# Side-chain swaps in a minibinder for the vanillate O-demethylase ferredoxin subunit

The target is the vanillate O-demethylase ferredoxin subunit from Actinomycetes, or possibly one domain of it.

Target sequence: MTEHAPASFEIELRRTGVVRVVPADRTALEIVRQELPHAEFNCLQGECGACVATVLDGIPDHRDTVLSQRARDAGKRVILCVSRSLTPRLAVDL

Starting binder: PESFIELAADNYGPELVEKNRKEVKKNGLEKAMEKYRDEMYKIHPNPKATDKLMLAAGKEKLKEKQ

Computed backbone of the complex, before any changes:
């Protein structure tokens, strides 16, 4: 299997003040919970929005079913349990 | 965590979300969903996601920063 697009990316937790790598085989939510054990989640299927975060910089790779096209086009939200990043780094307000 | 009210407003527009939340407060979640569900489905035609977000936003209190 060949990985030419960013399969991993960095997630910056802007309020926490850390940057971590989200490997290709891990979700952003899993990495965030290592730093913030109380980060909220529910369905883990990208269907409920419980793991939503505000994007401060970067472009999300949306893989959820929660966000309408209007919300996806705005680029201000990401559903951490399933979505990733189109840019090398995604900064979130956490 | 992020606000479900703000997420719903991003999805459906703030006016529709406020109408829904006022109906929830007055008559409850089921009445609000009966009244506003179809309009929200037109905007995001995913019933599971729309229903879940309507419920979450309907239960949530506004943050004090307003």
């Amino acid at each position: 299997m060949t990985e030419h697009a960013p399969a991993s990316f960095e997630i910056e937790l802007r309020r926490t003040g850390v940057v971590r790598v989200v490997p290709a085989d891990r979700t952003a939510l899993e990495i965030v919970r290592q730093e913030l054990p109380h980060a909220e989640f529910n369905c883990l299927q990208g269907e409920c929005g419980a793991c939503v975060a505000t994007v401060l910089d970067g472009i999300p790779d949306h893989r959820d079913t929660v966000l309408s096209q209007r919300a996806r086009d705005a680029g201000k939200r990401v559903i951490l349990c399933v979505s990733r990043s189109l840019t090398p780094r995604l900064a979130v307000d956490l | 965590p992020e606000s479900f009210i703000e997420l719903a407003a991003d999805n459906y527009g703030p006016e529709l979300v406020e109408k829904n939340r006022k109906e929830v407060k007055k008559n409850g979640l089921e009445k609000a969903m009966e009244k506003y569900r179809d309009e929200m489905y037109k905007i995001h035609p995913n019933p599971k996601a729309t229903d879940k977000l309507m419920l979450a936003a309907g239960k949530e209190k506004l943050k004090e920063k307003q």

All structures and binding changes here are computed predictions, not laboratory observations.

## Trial 1

Problem: What happens when we swap the binder's asparagine 11 to glutamate?

Solution: Predicted affinity decreases sharply, so the starting design remains the parent. Asn11, in helix 1, hydrogen bonds to the backbone of target Val66 and Ser68 and rests against Leu67 and Ser68. The variant has no reliable binding position. Glutamate probably suffers because it adds charge and cannot donate hydrogen bonds to backbone carbonyls.

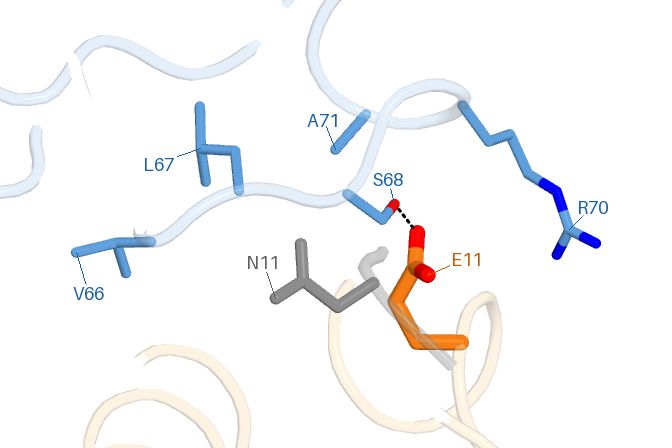
Asparagine 11 (gray) to glutamate (orange), with target residues including Val66, Leu67 and Ser68 in blue. The close-ups each come from a single predicted structure, whose polar contacts are dashed; the discussion ignores those that don't recur across predictions.

## Trial 2

Problem: How does the binder respond to swapping glutamate 2 to isoleucine?

Solution: Predicted affinity increases, and this variant becomes the parent. Glu2, in the opening loop, touches target Val52, while Ile2 reaches both Val52 and Arg77. Binder Asp10 also gains packing against Arg77, although binder Glu6 loses its salt bridge there. A nonpolar side chain seems to suit this patch.

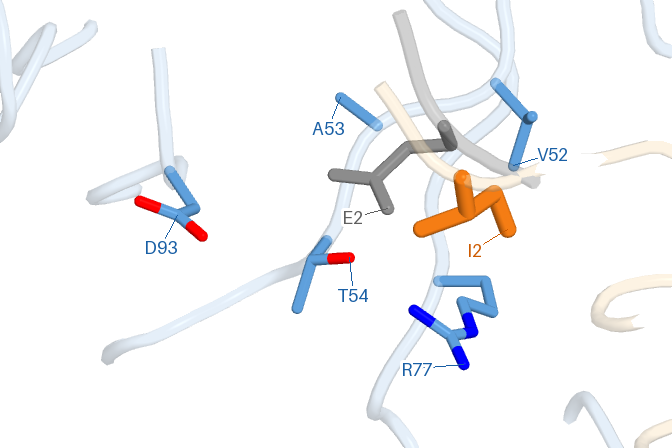
Glutamate 2 to isoleucine, near target Val52, Thr54 and Arg77.

## Trial 3

Problem: What if the binder combines histidine 44 to glutamine with lysine 52 to asparagine?

Solution: There is a large decrease in predicted affinity, and neither swap is kept. In the parent, loop residue His44 hydrogen bonds to the backbone of target Thr65 and Val66, and Lys52 in helix 4 forms a salt bridge with target Glu47. The variant cannot be placed with confidence, and either swap could be responsible.

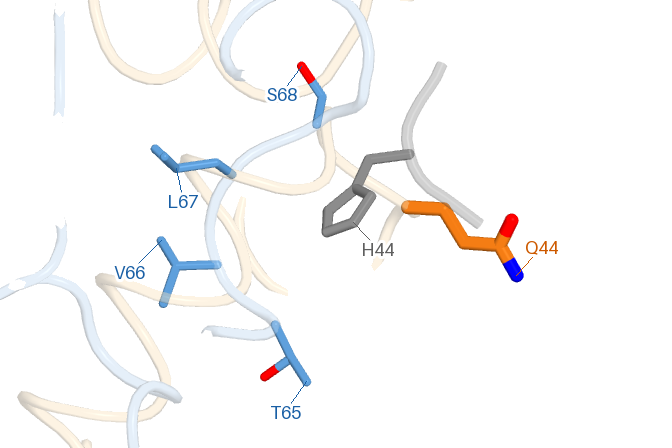
Histidine 44 to glutamine, overlaid on the parent's pose beside target Thr65 through Ser68.

## Trial 4

Problem: How do asparagine 11 to tryptophan and lysine 52 to tyrosine affect the binder?

Solution: Predicted affinity decreases steeply, so the parent stands. No dependable complex emerges. Tryptophan may be too bulky to replace Asn11 against target Val66 and Ser68, and tyrosine lacks the charge to pair with target Glu47. The trial cannot separate these effects.

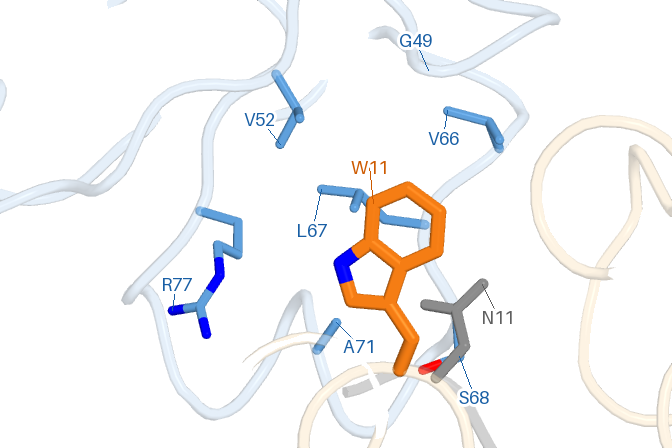
Asparagine 11 to tryptophan, with target residues including Val66, Leu67 and Ser68.

## Trial 5

Problem: What does swapping lysine 61 to isoleucine do in the binder's helix 4?

Solution: Predicted affinity increases, and Ile61 joins the parent. Neither side chain makes lasting contact with the target, so the contacts do not explain the gain.

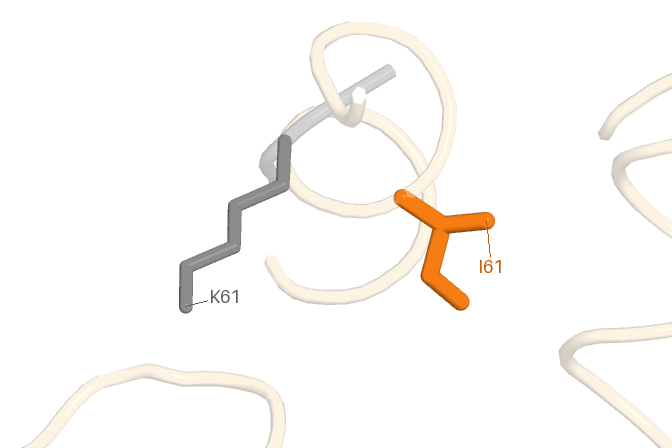
Lysine 61 to isoleucine, with the old binder overlaid on the new pose and no target residue close enough to draw.

## Trial 6

Problem: What follows from pairing histidine 44 to glutamine with lysine 48 to isoleucine in the binder?

Solution: The pair decreases predicted affinity and is dropped. Gln44 hydrogen bonds to the target backbone at Val66 and Leu67 instead of Thr65 and Val66, and keeps its packing against Ser68 but not Leu67. In helix 4, Ile48 gives up a salt bridge to target Glu47. Either change could contribute.

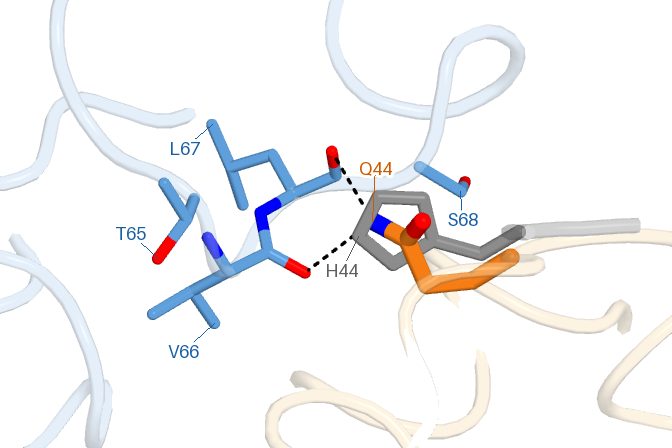
Histidine 44 to glutamine, beside target Thr65 through Ser68.

## Trial 7

Problem: How does the binder fare with lysine 52 to arginine and lysine 65 to leucine?

Solution: Predicted affinity increases, and both swaps carry forward. Arg52 retains the salt bridge to target Glu47 and adds packing against Glu47 and Cys48, plausibly through its broad, flat guanidinium group. Binder position 65, also in helix 4, has no stable target contact before or after. The contacts point toward arginine, but neither swap is tested alone.

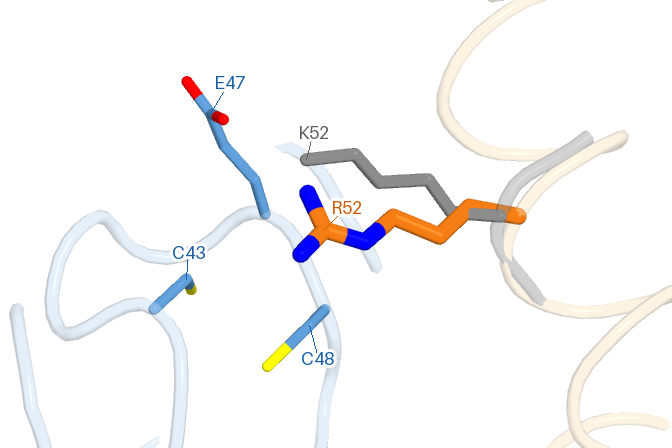
Lysine 52 to arginine, near target Cys43, Glu47 and Cys48.

## Trial 8

Problem: What is the effect of leucine 7 to valine with aspartate 10 to alanine in the binder's helix 1?

Solution: Predicted affinity decreases greatly, leaving the parent in place. Leu7 normally rests on target Val52, while Asp10 forms a salt bridge with target Arg77 and a backbone hydrogen bond to Arg70. The variant's placement is uncertain. Shorter reach, lost charge or both may be the cause.

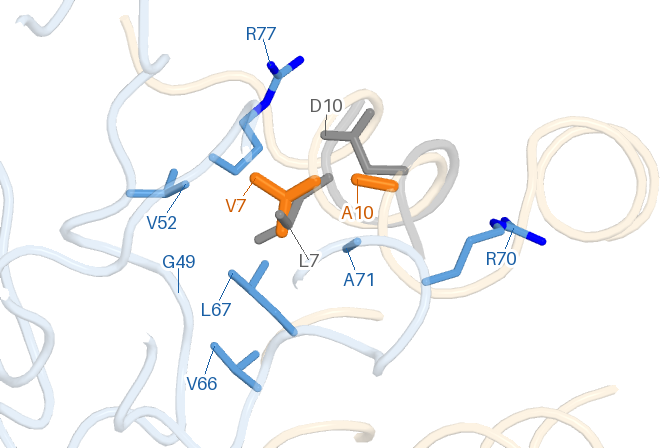
Leucine 7 to valine and aspartate 10 to alanine, near target Val52, Arg70 and Arg77.

## Trial 9

Problem: What if we swap the binder's asparagine 46 to proline and leucine 55 to lysine?

Solution: Predicted affinity decreases, and both swaps are discarded. Loop residue 46 loses a glancing contact with target Thr65, though binder His44 gains packing against target Val66. Position 55, in helix 4, holds no persistent target contact either way. These small shifts explain little, and the cost may lie within the binder's fold.

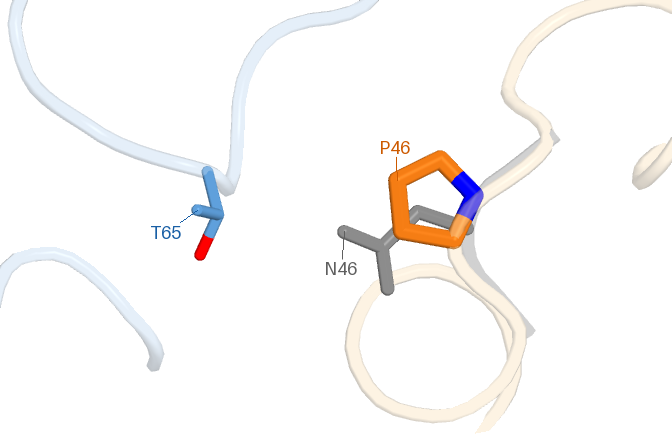
Asparagine 46 to proline, near target Thr65.

## Trial 10

Problem: How do isoleucine 2 to tyrosine and asparagine 11 to tyrosine change the binder?

Solution: They bring a steep decrease in predicted affinity, and the parent stays. The variant has no convincing bound arrangement. The large rings might disturb Ile2's fit against target Val52 and Arg77, Asn11's hydrogen bonds to target Val66 and Ser68, or both.

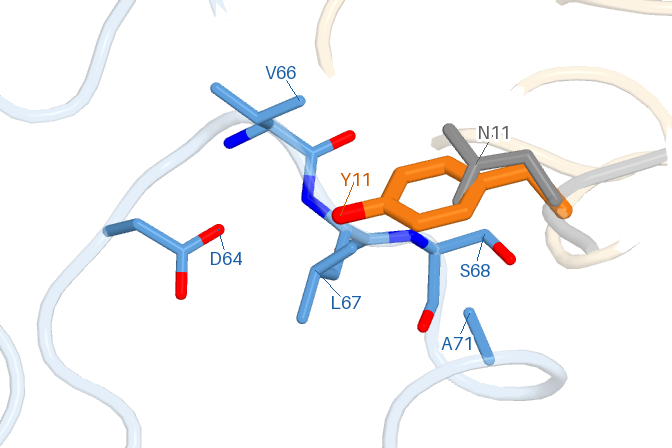
Asparagine 11 to tyrosine, overlaid on the parent's pose near target Val66, Leu67 and Ser68.

## Trial 11

Problem: What comes of swapping the binder's asparagine 11 to methionine and histidine 44 to valine?

Solution: Predicted affinity decreases, so neither is retained. Both positions lose their hydrogen bonds to the target backbone, which these nonpolar side chains cannot replace. Met11 still touches target Leu67 and bonds to Ser68 through its own backbone, while Val44 only leans on Ser68.

Elsewhere, binder Phe4 leaves target Gly49 and Ala50, and binder Leu7 shifts from target Val52 to Arg77. New hydrogen bonds from binder Asn46 to the backbone of target Glu47 and Thr65 apparently do not compensate.

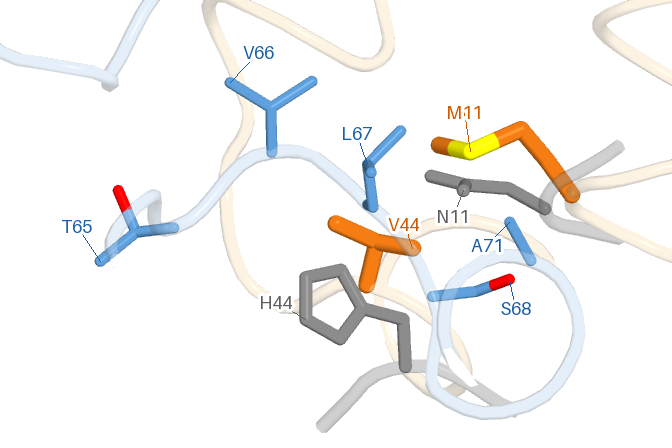
Asparagine 11 to methionine and histidine 44 to valine, beside target Thr65 through Ser68.

## Trial 12

Problem: What does asparagine 11 to leucine do to the binder on its own?

Solution: Predicted affinity decreases sharply, and the parent keeps Asn11. The variant cannot be reliably positioned. Leucine is close to asparagine in size, which suggests that target Val66 and Ser68 need the amide's hydrogen bonding as well as its shape.

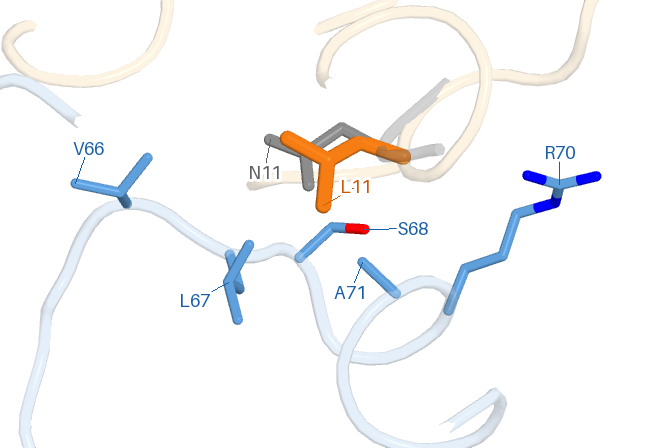
Asparagine 11 to leucine, overlaid on the parent's pose near target Val66, Leu67 and Ser68.

## Trial 13

Problem: What happens with glycine 13 to alanine in a binder loop?

Solution: The swap greatly decreases predicted affinity and is set aside. Gly13 only grazes target Arg70, yet the variant yields no trustworthy complex. Contacts alone do not account for this. The loop may need a backbone conformation that glycine adopts more easily.

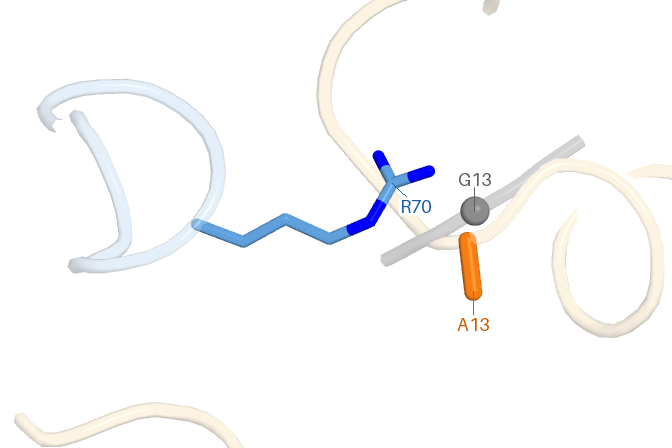
Glycine 13 to alanine, overlaid on the parent's pose near target Arg70.

## Trial 14

Problem: How does the binder respond to aspartate 10 to glutamine?

Solution: Predicted affinity decreases by a wide margin, so Asp10 stays. How the variant would sit is unclear, but neutral glutamine cannot form the salt bridge to target Arg77. Lost charge is a likely cause, consistent with the alanine in trial 8.

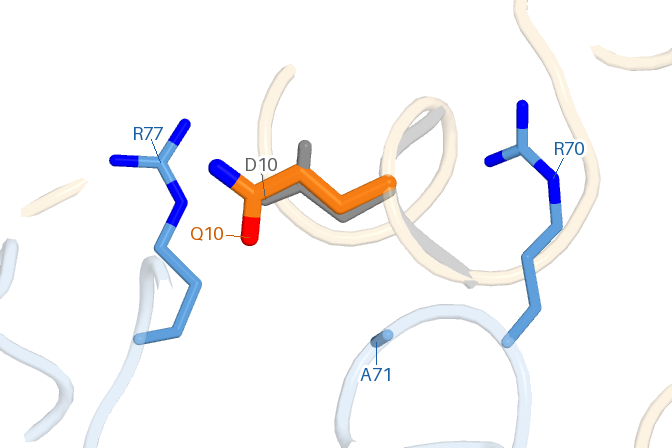
Aspartate 10 to glutamine, overlaid on the parent's pose near target Arg70, Ala71 and Arg77.

## Trial 15

Problem: What is the effect of swapping the binder's isoleucine 2 to valine?

Solution: Predicted affinity is essentially unchanged, and the parent keeps Ile2. Valine touches the same target residues, Val52 and Arg77, so isoleucine's extra carbon appears to add little.

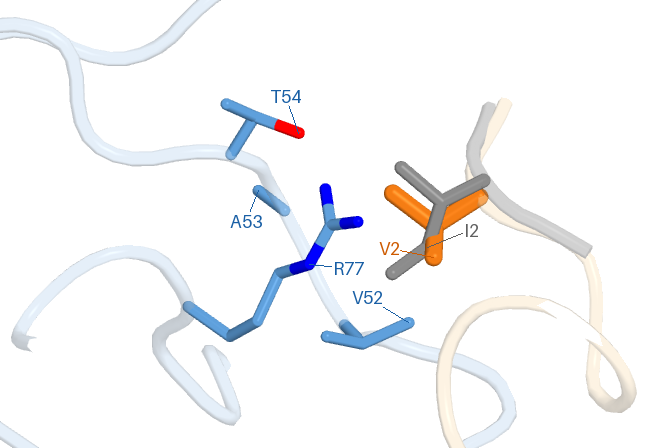
Isoleucine 2 to valine, near target Val52, Thr54 and Arg77.

## Trial 16

Problem: What if we swap the binder's lysine 48 to glutamate?

Solution: Predicted affinity holds about level, and the parent is retained. The salt bridge to target Glu47 disappears, so it seems dispensable. This hints that Gln44 causes the decrease in trial 6, although Ile48 is never tested alone.

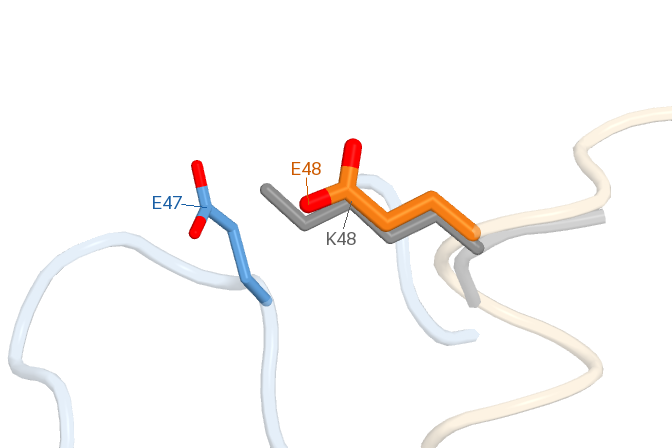
Lysine 48 to glutamate, near target Glu47.

## What this target wants

The best design comes from trial 7, with a large increase in predicted affinity over the start. It carries glutamate 2 to isoleucine, lysine 52 to arginine, lysine 61 to isoleucine and lysine 65 to leucine.

Final binder: PISFIELAADNYGPELVEKNRKEVKKNGLEKAMEKYRDEMYKIHPNPKATDRLMLAAGKEILKELQ

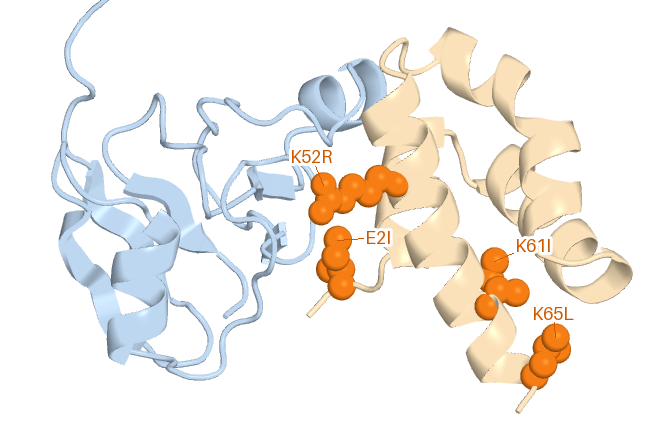
The final complex, with the target pale blue, the binder pale orange and side chains that differ from the start as orange spheres.

The predictions favor a binder that hydrogen bonds to the target's Thr65 to Ser68 loop through Asn11 and His44. They also favor complementary charges, with binder Asp10 facing target Arg77 and, more tentatively, binder Arg52 facing target Glu47.

At binder position 2, isoleucine or valine suits target Val52 and Arg77. Binder Phe4 and Leu7 add nonpolar packing on target Gly49, Ala50 and Val52, though neither is tested alone. Ile61 is favored despite lacking a stable target contact.

The predictions argue against replacing the binder's Asn11 with acidic, aromatic or aliphatic side chains, neutralizing Asp10, or adding even a methyl group at Gly13. Replacing His44 also looks costly, though that evidence comes only from paired swaps.